# Reshaping a minibinder for a Variovorax antitoxin

The target is a putative antitoxin component of a Variovorax toxin-antitoxin system, possibly a single domain of it: MAIPARTFHRRQQKAETLSATETDRVLRIVRIASHAAQVFGSEEKARRWLSKDNRMLGATPLQMLSTDAGAHEVEAELNRIEFGDFA

The starting design is a 92-residue minibinder: SSPFSAEELARMFDAVVDYLKKKFGLDRDSLRILRRLLRKFLKAYEKGKTKKARKILKELAKAAERIEKSGYKDAAAIIRIIITILEEILDQ

A model of the two together, with the target as the first chain:
């Protein structure tokens, strides 16, 4: 069984020894910031969306970003907003 | 929930700076200022000094304003969104 991610993470000072999943989580947050700005067409609208309770998420998108699962859900919601109109 | 570790934030900051450089061609002086402020934030965050960390976010907002006035509106927009995320992390 692999070392628990929290224990492994605390022993490693640099990202070079982190798992691919941990690397993707960090980069996902940067992508979420970029994606929201693109989807809403202005940074002000993106920040407002991130800060307001979202019925589809059950929380504010910002609160969701504190966990890996929450960040995934925020990214999925942005995808639905961007592409859901095609379906 | 699990808050971000200092190591995770450090990696996020490196990714943000690299993204701004590659996507928008942000100038070297602006990148240097951003790296310095983000490192100061990280040190305050590691020590649990929330008031100092919030003060550094205000400095980062001023840097974003200068970046915007230099013609990098989209880069400044990303920086402002990152500031909002960091404020939420401090509120956790």
């Amino acid at each position: 069984m692999a070392i628990p991610a929290r224990t492994f993470h605390r022993r490693q000072q640099k990202a070079e020894t982190l798992s691919a999943t941990e690397t993707d989580r960090v980069l996902r947050i940067v992508r979420i910031a970029s994606h929201a700005a693109q989807v809403f067409g202005s940074e002000e609208k993106a920040r407002r969306w991130l800060s307001k309770d979202n019925r589809m998420l059950g929380a504010t998108p910002l609160q969701m970003l504190s966990t890996d699962a929450g960040a995934h859900e925020v990214e999925a919601e942005l995808n639905r907003i961007e592409f859901g109109d095609f379906a | 929930s699990s808050p971000f570790s200092a190591e995770e934030l450090a990696r996020m900051f490196d990714a943000v700076v690299d993204y701004l450089k590659k996507k928008f061609g942000l100038d070297r002086d602006s990148l240097r200022i951003l790296r310095r402020l983000l490192r100061k934030f990280l040190k305050a965050y590691e020590k649990g000094k929330t008031k100092k960390a919030r003060k550094i976010l205000k400095e980062l907002a001023k840097a974003a304003e200068r970046i915007e006035k230099s013609g990098y509106k989209d880069a400044a927009a990303i920086i402002r969104i990152i500031i909002t995320i960091l404020e939420e992390i401090l509120d956790q």

The site is mostly helical. Target residues Ile29, Val30, Ala33, Ala37, Leu62 and Leu65 offer nonpolar surface, alongside polar Ser34 and charged Arg25, Glu43 and Arg47. The binder meets them with its first and fourth helices and its N-terminal loop.

All structures and outcomes here are computed, not measured, so real binding may differ. Each mutant is compared with the parent sequence, meaning the leading design at that point.

1. What does S1Y do at the tip of the binder? Ser1 has no lasting contact with the target. The mutant scores below the parent sequence, and no reliable binding arrangement emerges. With no contact to lose, the cause is unclear.

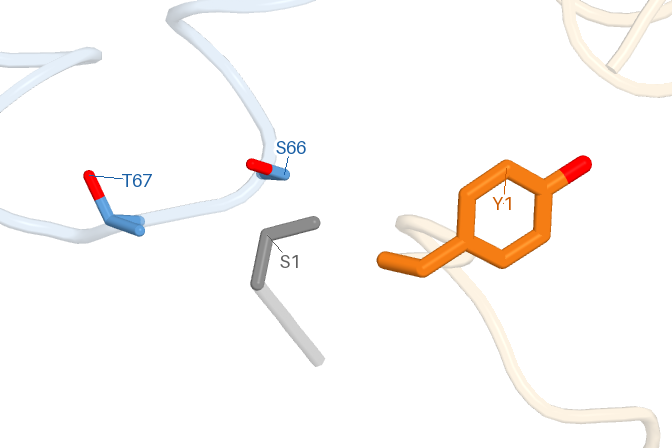
S1Y near target Ser66 and Thr67, with the old side chain in gray, the new one in orange and target residues in blue. Dashes in these pictures mark polar contacts in a single prediction; the text goes by what most predictions agree on, which may be fewer bonds.

2. How does P3L+E88D fare? Binder Pro3, in the loop, grazes target Ser66, while Glu88, in helix 4, rests against target Leu62. The calculation disfavors the pair and cannot place the binder with confidence. A looser loop or a shorter reach toward Leu62 could be responsible, but the two cannot be separated.

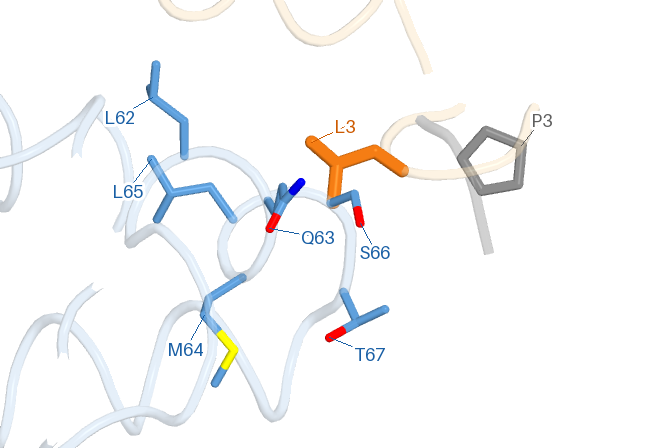
P3L, laid onto the earlier pose, beside target residues Leu62 through Thr67.

3. What happens with Y19E in helix 1? Tyr19 lies against target Val30 and Ser34 and hydrogen-bonds to the serine. The mutant scores about level with the parent sequence, which stays. Glu19 keeps the hydrogen bond, and the binder shifts so that its Val16 meets Val30, perhaps making up for the missing ring.

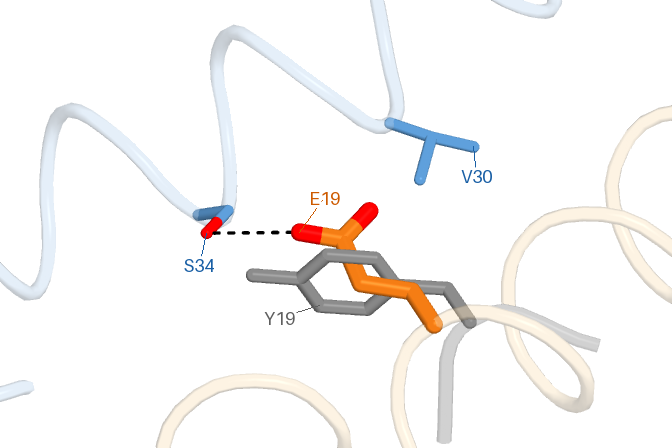
Y19E with target Val30 and Ser34.

4. What comes of swapping two arginines for aspartates in R11D+R80D? Binder Arg11 brushes target Ala15, Leu18 and Val26, and Arg80 leans on target Glu43. This mutant is disfavored by the calculation, leaving no dependable model of the complex. Asp80 might repel Glu43, though either replacement could be the cause.

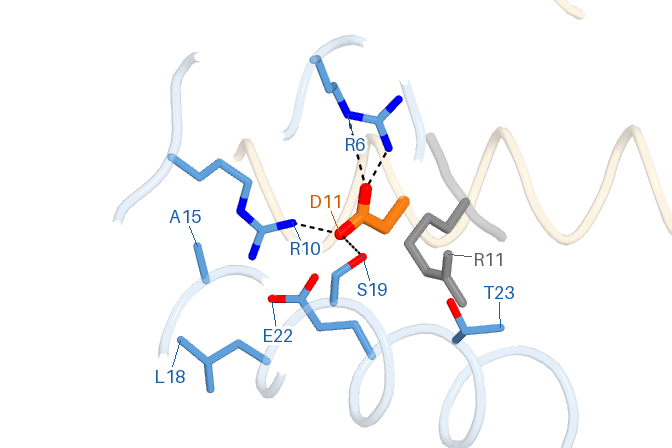
R11D amid target residues including Ala15, Leu18 and Glu22.

5. And the opposite charge reversal, E8R? Glu8 in binder helix 1 forms a salt bridge with target Arg25. The mutant scores below the parent sequence. Its placement is uncertain, plausibly because an attractive pair has become two positive charges.

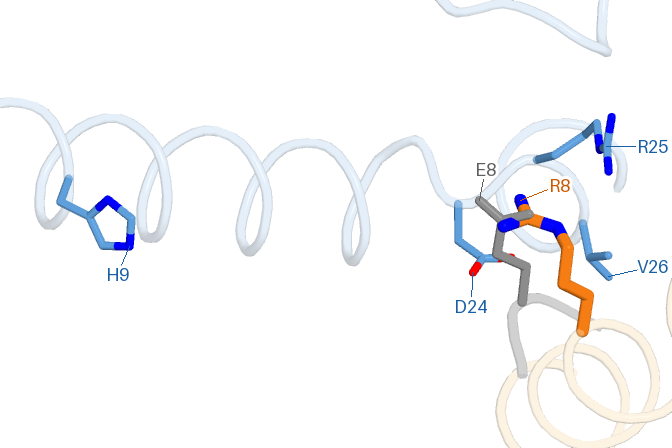
E8R with target His9, Asp24, Arg25 and Val26.

6. How does the calculation treat S2W+T84Q? Binder Ser2 has no regular partner, and Thr84 sits against target Arg47. The result is roughly a tie, and neither replacement is kept. Trp2 covers target Ile29, Leu62, Leu65 and Ser66, while Gln84 hydrogen-bonds to target Ser51 and the Arg47 backbone. But the binder shifts, and its Phe4 leaves Ile29 and its Ile81 leaves target Ala37, so gains and losses may cancel.

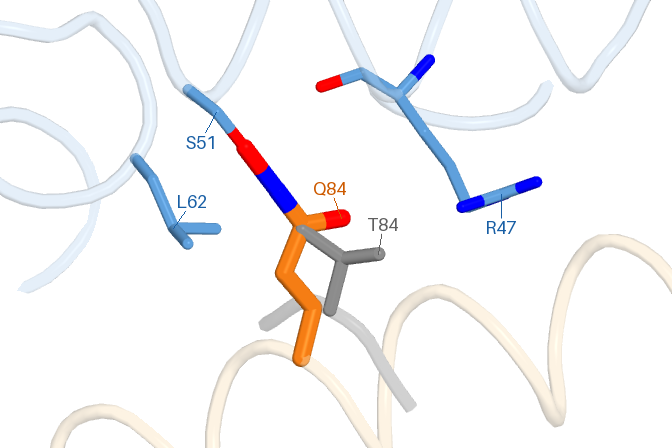
T84Q with target Arg47, Ser51 and Leu62.

7. What is the effect of I81T in helix 4? Ile81 nestles against target Ala33, Ala37 and Glu43. The calculation disfavors the replacement and finds no convincing fit. Threonine is smaller and more polar, so it probably covers the two alanines poorly.

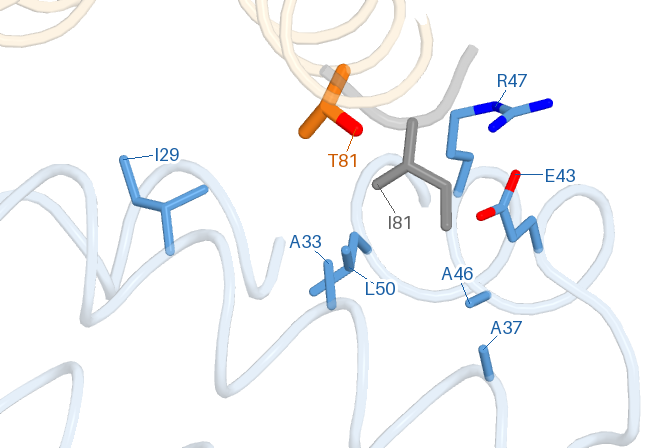
I81T among target residues including Ala33, Ala37 and Glu43.

8. Where does F4N leave the design? Phe4, in the binder's opening loop, rests on target Ile29. The mutant falls below the parent sequence, with no trustworthy position on the target. A small polar amide is likely a poor substitute for a ring against isoleucine.

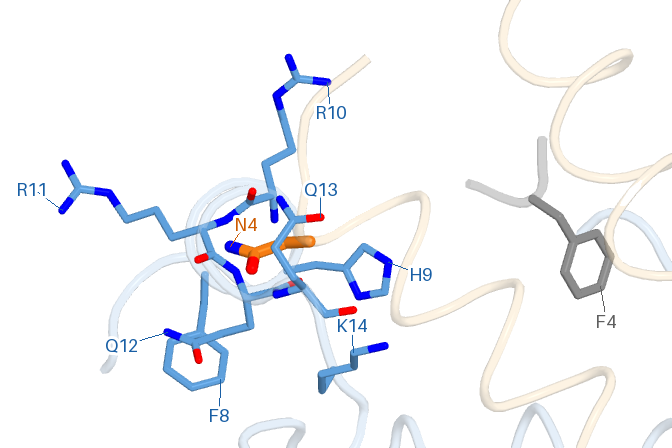
F4N, laid onto the earlier pose, with target residues Phe8 through Lys14.

9. What about a ring in helix 4, with I78F? Ile78 touches only Ser34 on the target. The mutant is strongly favored by the calculation and becomes the parent sequence. Phe78 spans target Val30, Ala33 and Ser34, and binder Ile85 now reaches target Ile29, although Tyr19 lets go of Val30. The broad ring seems to fill room over the small Ala33 side chain that isoleucine leaves empty.

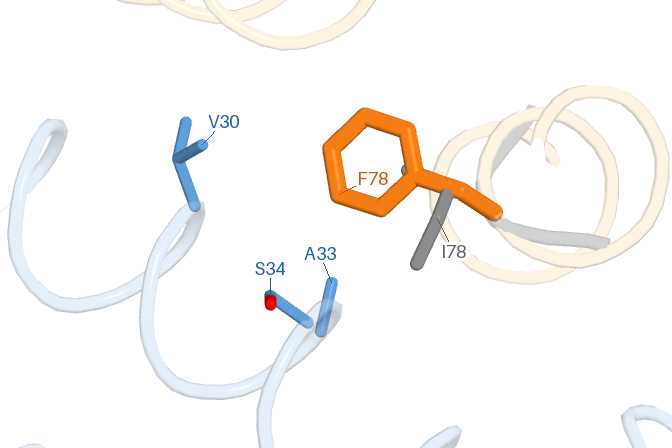
I78F with target Val30, Ala33 and Ser34, the old binder laid onto the new pose.

10. What does one extra methylene do in D14E? Asp14, in binder helix 1, has no persistent target contact. The mutant scores below the parent sequence. Glu14 meets target Phe8 and Gln12, but the binder moves and its Phe4 loses target Ser66. The new contacts may come at the expense of the original seating.

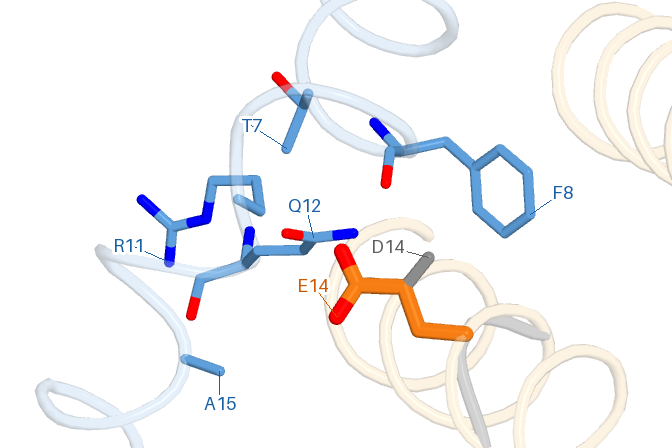
D14E near target Phe8 and Gln12, the old binder laid onto the new pose.

11. How does position 11 respond to R11V? In the parent sequence, Arg11 only skims target Val26. The calculation favors this replacement, and it is carried forward. Val11 settles against target His9, Leu18 and Val26, and binder Met12 gains contact with target Ile29. A compact nonpolar side chain probably suits this largely hydrophobic patch better than a long charged one.

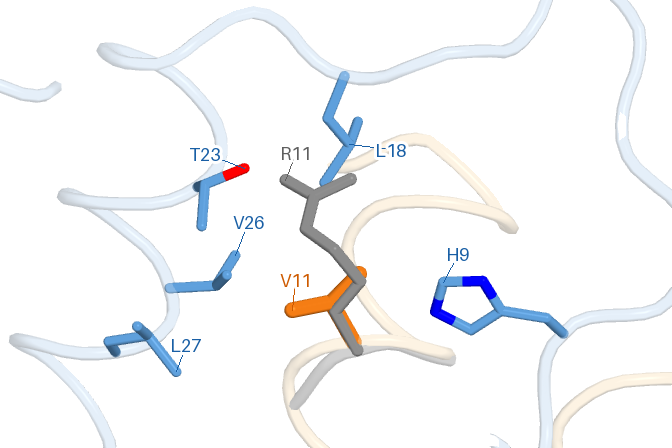
R11V with target residues including His9, Leu18 and Val26, the old binder laid onto the new pose.

12. What follows from V16T, which trades a methyl for a hydroxyl? Binder Val16 makes glancing contact with target Val30. The mutant scores above the parent sequence and takes its place. Thr16 touches Val30 just as lightly, so its own contacts do not explain the gain. The effect may be indirect, since binder Tyr19 returns to Val30 and Lys23 hydrogen-bonds to target Ser34.

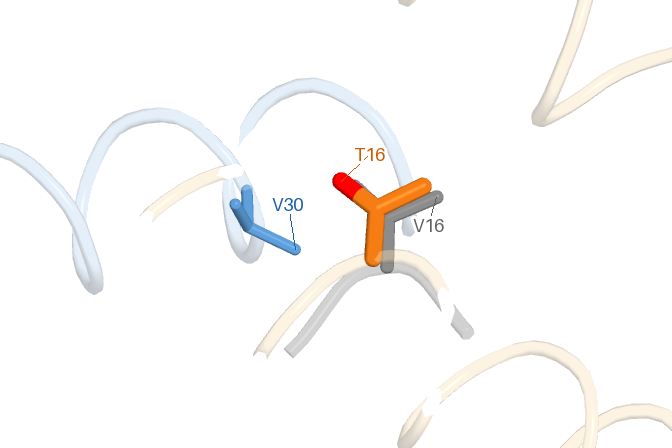
V16T beside target Val30.

13. How do two isomers compare in I85L? Ile85, in binder helix 4, contacts target Ile29, Leu62 and Leu65. The mutant scores far below the parent sequence. Leu85 keeps only Leu62, and binder Pro3 loses its hold on target Arg25 and Ser66, despite new contacts along helix 1. Leucine branches one carbon farther from the backbone, which suggests that shape matters here as well as hydrophobicity.

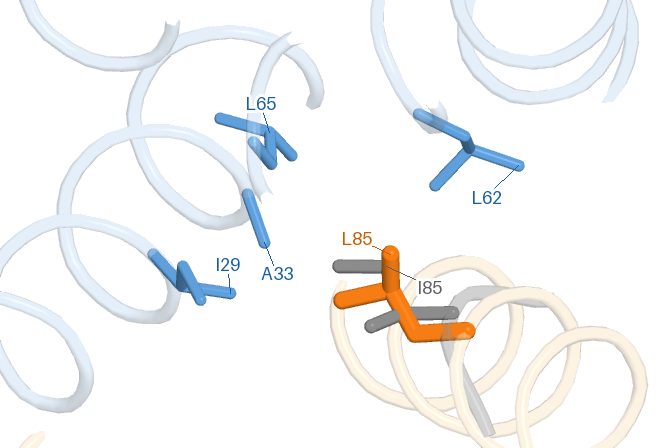
I85L with target Ile29, Ala33, Leu62 and Leu65.

14. What does E8D+E88H bring? Binder Glu8 pairs with target Arg25, touches Leu18 and Val26, and lies near the like charge of Glu22. Binder Glu88 rests on target Leu62. The combination is favored by the calculation, and both replacements join the parent sequence. Asp8 keeps the salt bridge and Val26, loses Leu18, and remains close to Glu22. His88 touches Leu62 and target Gln63 and hydrogen-bonds to the Leu62 backbone. That bond may help, but neither replacement is tested alone.

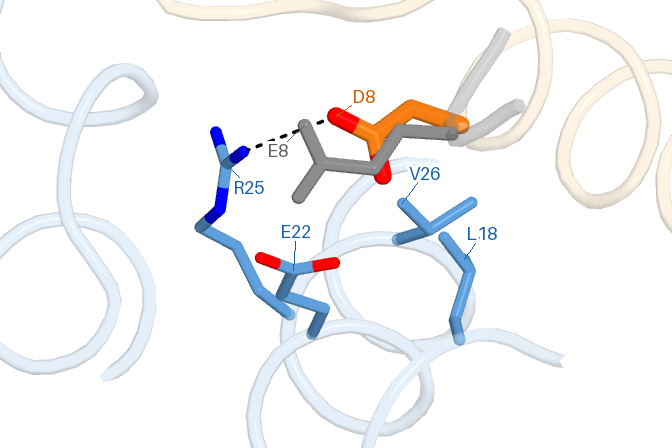
E8D with target Leu18, Glu22, Arg25 and Val26.

15. What does A77L do in helix 4? Ala77 sits against target Glu43. The calculation strongly disfavors the mutant, and the binder's position becomes uncertain. Leucine may be too bulky where the two proteins approach so closely.

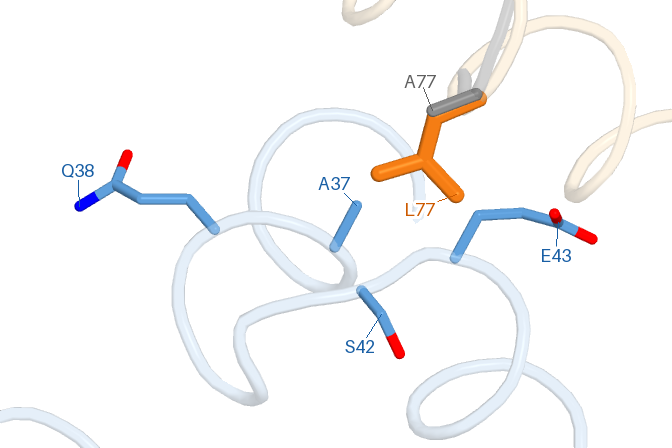
A77L, laid onto the earlier pose, near target Ala37, Gln38, Ser42 and Glu43.

16. And R80M, one turn along the same helix? Arg80 also lies against target Glu43. This mutant scores far below the parent sequence. Met80 touches Glu43 and target Arg47, but at the binder's N-terminus Pro3 loses target Arg25 and Ser66, and Phe4 loses Leu65. Positive charge near Glu43 may matter, which would also fit R11D+R80D, although no salt bridge is modelled there.

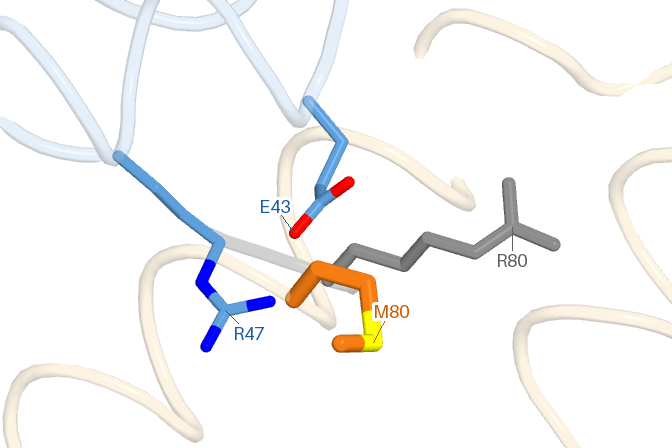
R80M with target Glu43 and Arg47.

The best design overall carries E8D+R11V+V16T+I78F+E88H and scores far above the start, with a confidently predicted interface: SSPFSAEDLAVMFDATVDYLKKKFGLDRDSLRILRRLLRKFLKAYEKGKTKKARKILKELAKAAERIEKSGYKDAAAFIRIIITILEHILDQ

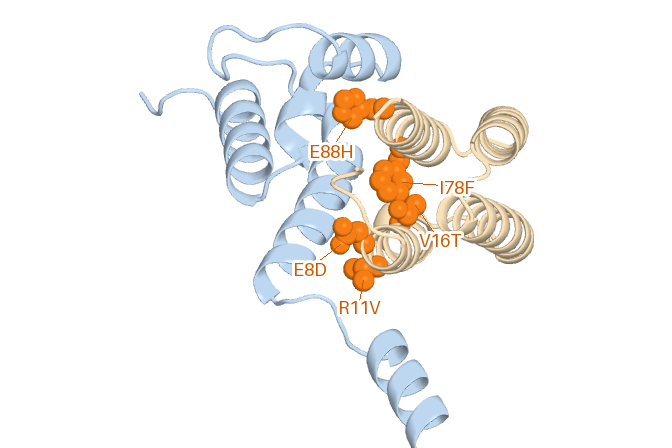
The final complex, with the target in pale blue, the binder in pale orange and side chains that differ from the start as orange spheres.

So what does this target want? The predictions favor a well-fitted nonpolar core on binder helix 4: Phe78 over target Val30 and Ala33, Ile81 against Ala33 and Ala37, and Ile85 against Ile29 and Leu65. Beside target Glu43, they favor a small residue at binder position 77 and arginine at 80.

On the rest of the binder, they favor a ring at position 4 against target Ile29, an acid at 8 facing Arg25, and a compact hydrophobe at 11 against Leu18 and Val26. Threonine at 16 is favored for unclear reasons, and histidine at 88 has support only together with Asp8. Position 19 accepts tyrosine or glutamate, at least in the starting design.

The changes the predictions warn against are smaller polar residues at binder positions 4 and 81, positive charge at 8, bulk at 77, loss of the arginine at 80, and leucine at 85. Extra contacts at the edges bring no assured gain, especially when they move the binder off those it already has.